# Antibody contacts with a phage tail terminator protein

An arginine projects from a loop of the phage tail terminator protein of Phenylobacterium sp., and the starting antibody Fv surrounds it with aspartates and tyrosines. Every structure and effect described here is a prediction, with no binding measurement behind it.

Target: MNLLPLSPIVTRLKTPNLCPSFRLFGTAADLTAAAKARTPAKLAAYVVLLGAEGHDVREGSGPLRQDFDVQVSVLLRQVLSGLDGAAGLKQLETPAGEIRAALFGWQHPDADLRFTIASEGLEDFDPTTGVTLYRIDFQTRVRLMEPLT

Starting Fv: VH: DVQLQESGPSLVKPSQTLSLTCSVTGDSIRYAVWSWIRKFPGNRLEYMGYVYNPENLYYNPSLKSRISITRDTSKNQYYLDLNSVTTEDTATYYCANDQLDYWGQGTLVTVSA VL: DIVLTQSPATLSVTPGNSVSLSCRASQSVGIDLHWYQQKSHESPRLLIKAASTLESGIPSRFSGSGSGTDFTLSINSVETEDFGMYFCQQDSIRHYTFGGGTKLEIK

Here is the predicted structure of the unmutated complex.
């Protein structure tokens, strides 16, 4: 059981009119799997769990509690006409804005905090395939509580 | 090279379902996005929708209640179903790839009583 | 919906002369504007992708320009084989749309 399920994020991104630039959305096991996705779709997004880092363990008279800072990447995978890296980044401005608007400030049902942006930028450009990878990393917090007996 | 070929009836009665098949050769349909487009009398083109898989597909909102696009990867075919047709659905129907650089030859479907 | 308005609706030209066809989008489509030629009884043929990129196998007398909302297809020294319909198409955002077309005909 993941601390943060990814399917609600995909469902959010598929909400009508939030991200109309994309052909498809999915999840991937890691960034490498997302980058090597087999579809030549013009523009796709893959949601990837980057990891979770535990903080703020509390041990008192009550149940054990721990907070986890969780990072999730949305990897935008674009196949370009014209094979120009500068043109590829320009074309991604609107799609990246759609992903930011859909997820920045959004409350995942299993998270304690709304999503904020940890970082974003160009991940890779392959001139032989015309594939541009742009990455937006989001962060949130999940609280784990020891069940009461 | 990818080649696409539409097939299906040329005449459909009003209120029936228009059903077309696109046969694709030269590449597997499993890993790509595939489109349907139609051209009305008078040279107006309309994008109808696309399919990648059942969880990633898109329908033109004007057709959403009537259209279904499906695929069969074992036959390397994808399909258009358009329900409750009227004479206004008379058009030449094309299948095409995602970037619309490969098109079928088109098939004229007439909706007439 | 993004409306693509092509002008003129019909363009009569003597072979050898040059012409320009206009496509205007109701809102910005960036460079995601593509040009197609369609002759009678044929499927559409991609000429220009992403506003200005000439498709492989298309004669160099065809060129495209523009970004955002205003786009132009230019044909230098029109040949008799160039007569037919020309459409612009956007796939910047769903729902994807086509222009109404420009008919290029002999004067």
């Amino acid at each position: 059981m993941n601390l943060l399920p990814l399917s609600p994020i995909v469902t959010r991104l598929k909400t009508p009119n939030l991200c109309p630039s994309f052909r498809l959305f999915g999840t991937a096991a890691d960034l490498t799997a997302a980058a090597k996705a087999r579809t030549p779709a013009k523009l796709a997004a893959y949601v990837v769990l980057l990891g979770a880092e535990g903080h703020d363990v509390r041990e008192g008279s009550g149940p054990l509690r721990q907070d986890f800072d969780v990072q999730v990447s949305v990897l935008l995978r674009q196949v370009l006409s014209g094979l120009d890296g500068a043109a590829g980044l320009k074309q991604l401005e609107t799609p990246a804005g759609e992903i930011r608007a859909a997820l920045f400030g959004w409350q995942h049902p299993d998270a304690d905090l709304r999503f904020t942006i940890a970082s974003e930028g160009l991940e890779d450009f392959d001139p032989t395939t015309g594939v541009t990878l742009y990455r937006i990393d989001f962060q949130t917090r999940v609280r784990l509580m020891e069940p009461l007996t | 090279d990818v080649q696409l070929q539409e097939s299906g009836p040329s005449l459909v009665k009003p209120s029936q379902t228009l059903s077309l098949t696109c046969s694709v050769t030269g590449d597997s349909i499993r890993y790509a996005v595939w489109s349907w487009i139609r051209k009305f009398p008078g040279n107006r083109l309309e994008y109808m929708g696309y399919v990648y898989n059942p969880e990633n597909l898109y329908y033109n909102p004007s057709l959403k209640s009537r259209i279904s696009i499906t695929r069969d990867t074992s036959k390397n075919q994808y399909y258009l179903d358009l329900n409750s047709v009227t004479t206004e659905d008379t058009a030449t129907y094309y299948c095409a790839n995602d970037q619309l650089d490969y098109w079928g030859q088109g098939t004229l479907v007439t909706v007439s009583a | 919906d993004i409306v693509l308005t092509q002008s003129p609706a019909t363009l009569s030209v003597t072979p050898g002369n040059s012409v320009s066809l206009s496509c205007r989008a109701s809102q910005s489509v960036g460079i995601d504007l593509h040009w197609y030629q369609q002759k009678s009884h044929e499927s559409p043929r991609l000429l220009i992708k992403a506003a200005s990129t000439l498709e492989s196998g298309i004669p160099s007398r065809f060129s495209g320009s523009g970004s955002g909302t205003d786009f132009t297809l230019s044909i230098n020294s029109v040949e008799t084989e160039d007569f037919g319909m020309y459409f612009c198409q956007q796939d910047s955002i769903r729902h994807y749309t086509f222009g109404g077309g420009t008919k290029l005909e002999i004067k």

Antibody residues carry HC or LC for heavy or light chain and are numbered sequentially along each; unprefixed residues belong to the target. The arginine is R23, and a lysine, K42, lies close by. Each mutant is compared with the template, the best design up to that point.

## The contacts around R23 and K42

The first mutant combines HC Y52->D, HC E55->T, LC D32->I and LC I93->Y. In the template, HC Y52 rests against L24 and T39, the HC E55 backbone hydrogen-bonds to K14, LC D32 pairs with K42 and hydrogen-bonds to Q91, and LC I93 lies on P20. The modelled interface deteriorates sharply. No reliable placement of the antibody emerges, so the lost aromatic surface and salt bridge are only suspects.

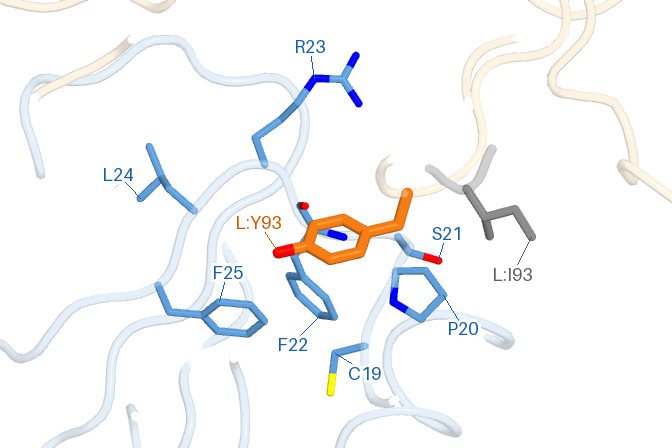
LC I93->Y, overlaid on the earlier pose near P20 and S21, with the old side chain gray, the new one orange and target residues blue. Throughout, dashed lines are the polar contacts of just the one model drawn; a bond that most other predictions lack is treated as absent in the text.

Next come HC Y31->R, HC N56->T, LC D32->L and LC D91->G. HC Y31 lies along R38 and hydrogen-bonds to it, while HC N56 meets L24 and the F25 backbone. Both aspartates pair with K42, and LC D91 also with R23. The set is predicted to be severely damaging, and the binding mode becomes uncertain. Removing two acids while adding an arginine plausibly suits this basic surface poorly.

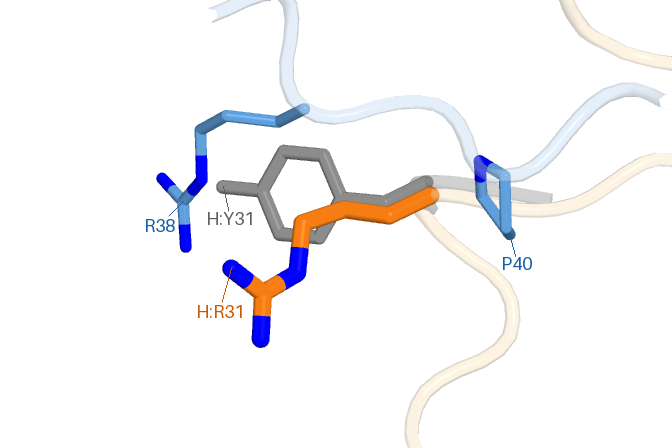
HC Y31->R, overlaid on the earlier pose beside R38 and P40.

HC Y52->S shortens the side chain covering L24 and T39, and LC D32->V replaces a partner of K42 and Q91. The modelled interface is far poorer, with no dependable pose. Serine probably covers too little surface and valine offers no polar group, though their effects cannot be separated.

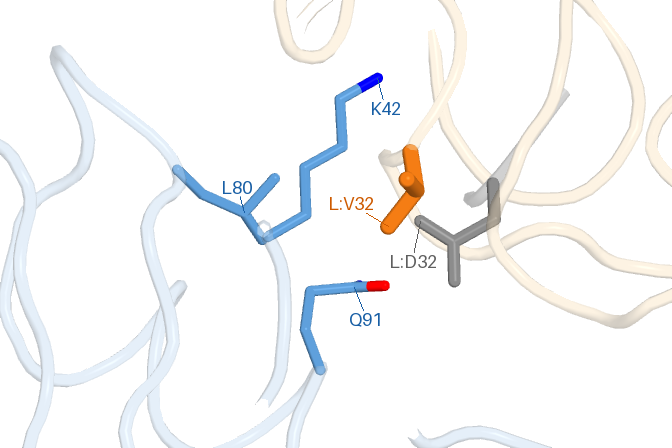
LC D32->V with K42, L80 and Q91.

HC D98->P and LC D91->T alter the two aspartates that form salt bridges with R23; both also contact K42. The prediction is again one of heavy damage, without a settled orientation. The likely cost is leaving R23 with no countercharge, and proline may also distort CDR-H3.

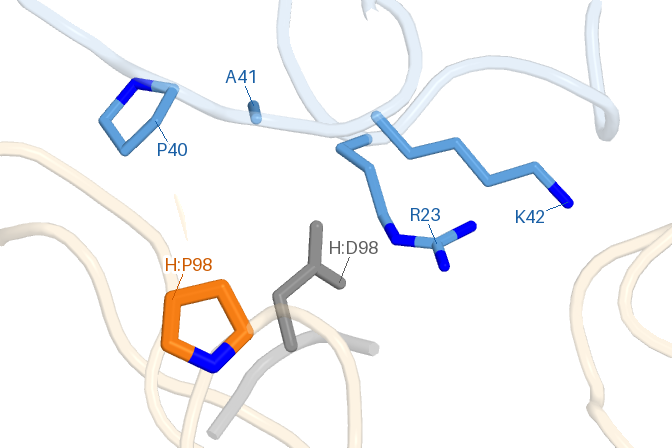
HC D98->P, overlaid on the earlier pose near R23 and K42.

## The P20 edge and the L24 patch

LC I93->R changes a single CDR-L3 residue, which sits against P20. The substitution is predicted to be advantageous, and this mutant becomes the template. Arginine keeps the P20 contact, so the contacts alone do not explain the gain. Attraction to nearby E98 is one possibility.

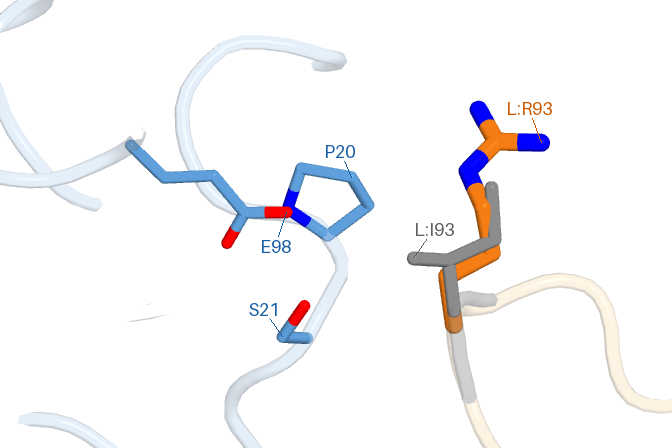
LC I93->R with P20, S21 and E98.

The following mutant carries HC N56->Y, HC D98->T, LC D32->S and LC S92->P. These touch, respectively, the contact with L24 and F25, the R23 salt bridge, a K42 salt bridge and a glancing approach to S21. The modelled interface deteriorates badly, and the antibody cannot be placed with confidence. Once more, the loss of two acids facing basic residues may be responsible.

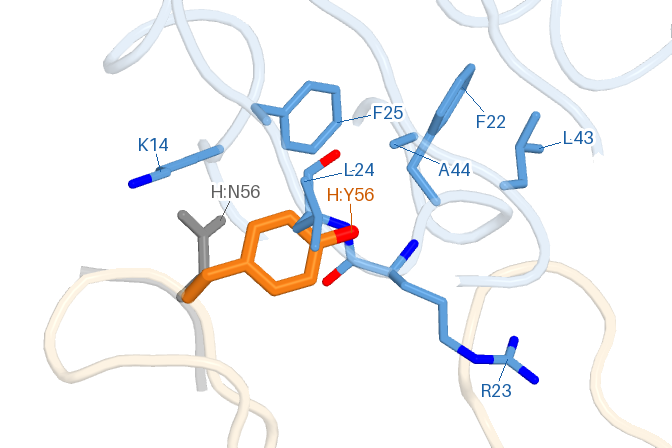
HC N56->Y, overlaid on the earlier pose near K14, L24 and F25.

HC A32->W and HC Y52->W enlarge the residues against P40 and against L24 and T39. With them come HC N56->I, at the F25 hydrogen bond, and LC Y96->K, at a tyrosine that flanks and hydrogen-bonds to R23. Together they are predicted to be very damaging and yield no trustworthy complex. Crowding by the tryptophans, or repulsion between the lysine and R23, could account for it.

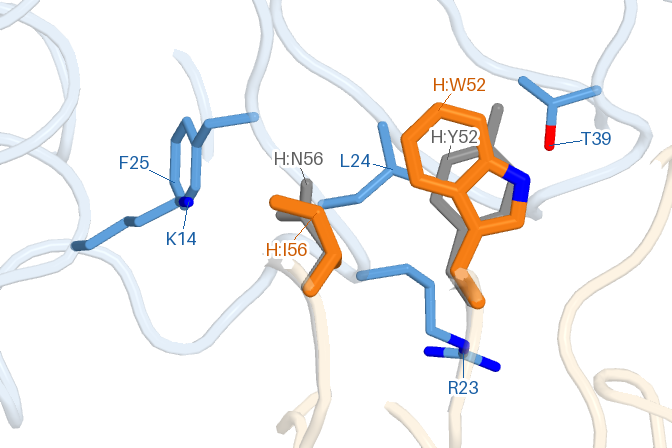
HC Y52->W and HC N56->I, overlaid on the earlier pose near L24, F25 and T39.

## K42 and the strand at V79 and L80

Another mutant joins HC V33->I, HC Q99->W, LC D32->R and LC Y96->D. HC V33 only grazes L24 and A41, and HC Q99 scarcely reaches P40; LC D32 still holds K42 and Q91, and LC Y96 holds R23. The modelled interface improves, and all four substitutions enter the template.

HC I33 now fits against R23, L24 and A41. HC W99 covers K42 and V79 and hydrogen-bonds to the P40 backbone, although HC A32 loses its P40 contact. LC R32 bonds to the K42 backbone and lies along L80, while LC D96 forms salt bridges with R23 and K42. In effect the acid serving K42 has moved, which may free LC position 32 for another role. No single substitution can take the credit.

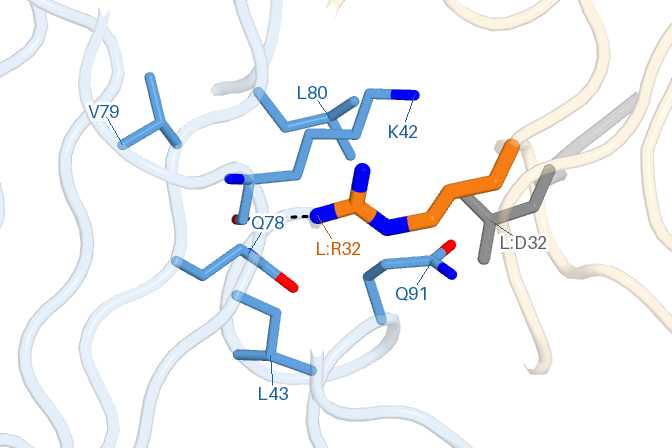
LC D32->R with K42, V79, L80 and Q91.

HC W99->Q and LC R32->D restore two starting residues at the positions now engaging P40, K42, V79 and L80. This reversal is predicted to be strongly damaging. HC Q99 makes no persistent contact, and LC D32 bonds to Q91 without regaining its salt bridge. At least one of the two large side chains therefore seems important, probably for its packing and backbone bonding.

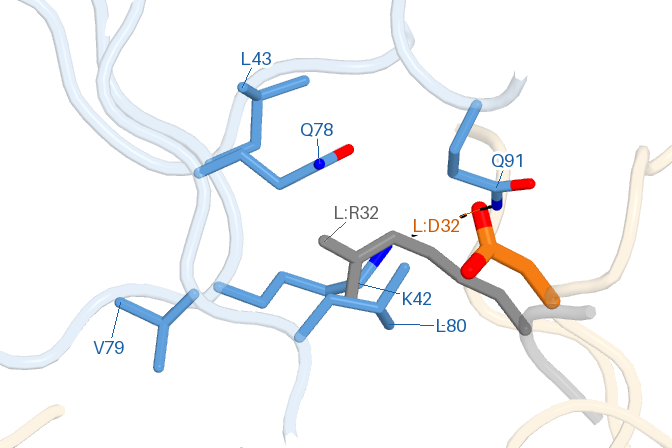
LC R32->D with K42, L80 and Q91.

LC R32->Q is then paired with LC R94->F. The first arginine contacts L80 and the K42 backbone; the second lies on P20 and bonds to the backbone of C19, P20 and F22. A large deterioration of the modelled interface follows. LC Q32 reaches L80 and Q91 but loses the K42 bond. LC F94 leans on R23 and retains only the main-chain bond to P20. Either loss of backbone bonding, or the ring's bulk, could matter.

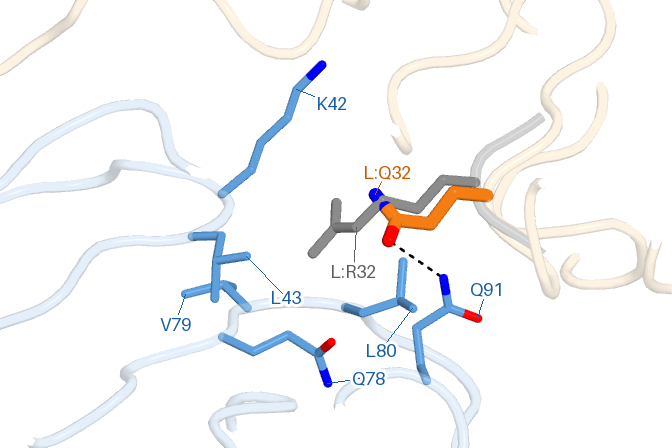
LC R32->Q with K42, L80 and Q91.

## The loop from C19 to R23

LC R94->N alone alters that same partner of C19, P20 and F22. It is predicted to be tolerated, with little change, and the template stays. Asparagine preserves just the main-chain bond to P20, so the arginine's side-chain contacts appear dispensable. The previous mutant thus more likely suffers from losing LC R32 or from the phenylalanine itself.

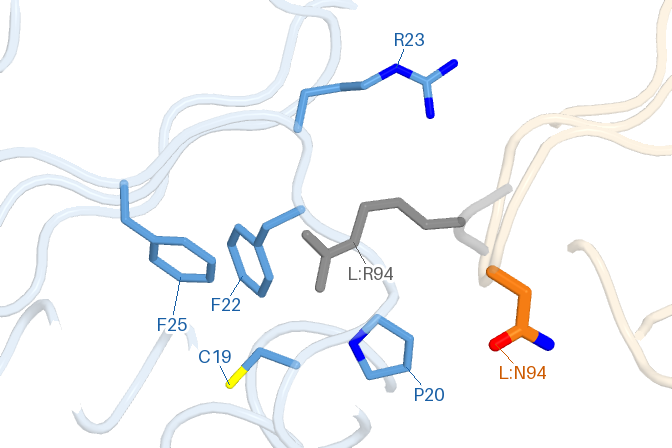
LC R94->N with C19, P20 and F22.

HC Y50->D replaces a ring that lies against R23 and bonds to its backbone, and LC Q89->E acidifies a residue at the fringe of K42. The modelled interface holds about level, so neither is kept. HC D50 finds no lasting partner, LC E89 remains marginal, and HC I33 loses touch with L24 and A41. Extra negative charge may offset the lost packing, but it forms no new salt bridge.

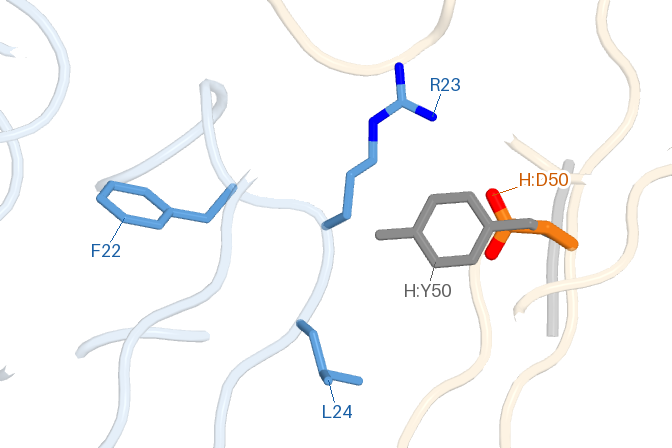
HC Y50->D with F22, R23 and L24.

## The helix from Q91 to E98

LC S92->Y and LC H95->P change a serine whose backbone bonds to S21 and a histidine with no stable target contact. The pair is predicted to be advantageous and becomes the template. LC Y92 reaches the helix, resting on T94 and hydrogen-bonding to it and to the Q91 backbone. LC P95 stays clear of the target. The added helix contact is a plausible cause, though proline may help by stiffening CDR-L3.

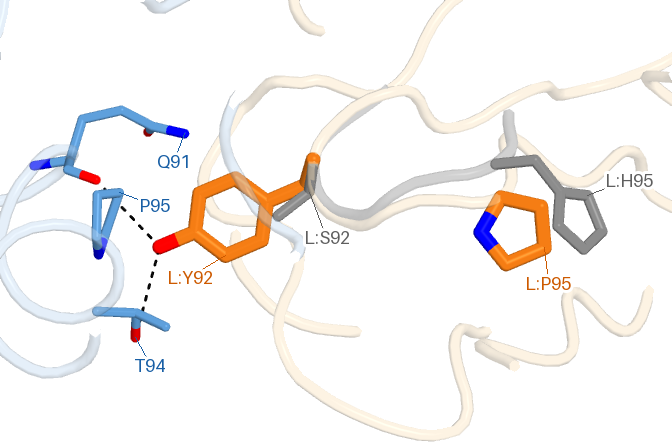
LC S92->Y and LC H95->P with Q91, T94 and P95.

LC Y92->F removes the hydroxyl facing Q91 and T94, while LC R93->K shortens a residue that touches P20 and, in this template, pairs with E98. Both together are predicted to be tolerated, without a gain, and the template is unchanged. LC F92 lies on T94 and P95, and LC K93 keeps P20 but loses the salt bridge. The ring's coverage may matter more than these polar bonds.

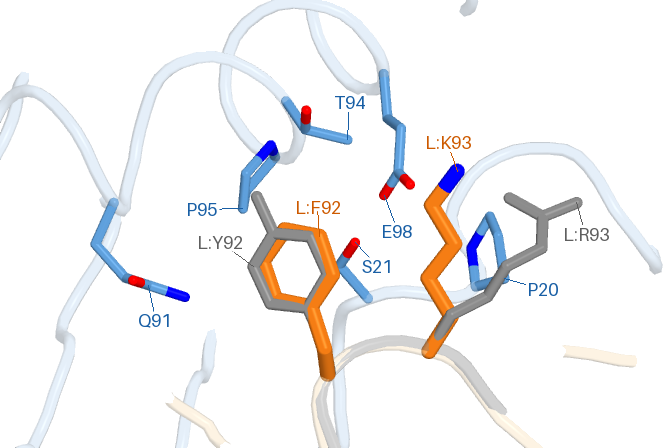
LC Y92->F and LC R93->K with P20, T94, P95 and E98.

## What the site asks of a binder

The best design carries HC V33->I and HC Q99->W with LC D32->R, LC S92->Y, LC I93->R, LC H95->P and LC Y96->D. Its modelled interface is confidently placed and far better than the starting one.

Final Fv: VH: DVQLQESGPSLVKPSQTLSLTCSVTGDSIRYAIWSWIRKFPGNRLEYMGYVYNPENLYYNPSLKSRISITRDTSKNQYYLDLNSVTTEDTATYYCANDWLDYWGQGTLVTVSA VL: DIVLTQSPATLSVTPGNSVSLSCRASQSVGIRLHWYQQKSHESPRLLIKAASTLESGIPSRFSGSGSGTDFTLSINSVETEDFGMYFCQQDYRRPDTFGGGTKLEIK

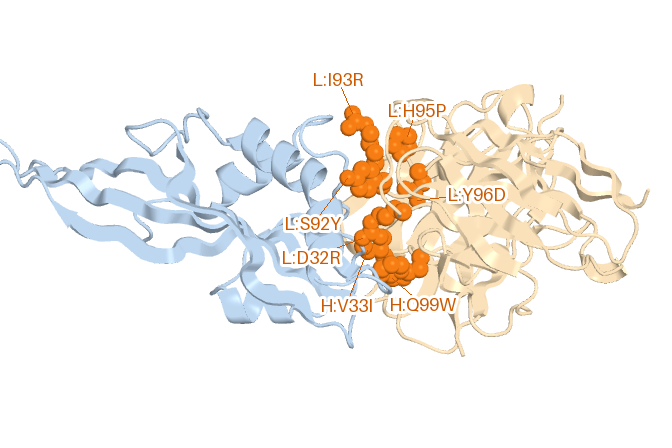
The final complex, with the target pale blue, the binder pale orange and the substituted side chains as orange spheres.

The predictions favor a core of acids against R23 and K42, supplied by HC D98, LC D91 and LC D96. Beside it they favor large side chains that both pack and bond to target backbone: HC W99 over P40, K42 and V79, and LC R32 along L80. At the helix, they favor an aromatic at LC 92 and a basic residue at LC 93, while LC 94 accepts arginine or asparagine.

HC I33, HC Y52 and HC N56 cover L24, and HC Y31 meets R38. The last three are worth keeping, although their replacements fare poorly only in combinations. Avoid removing core acids without replacement, or shrinking HC W99 and LC R32 together, and expect little from added acids that reach no partner.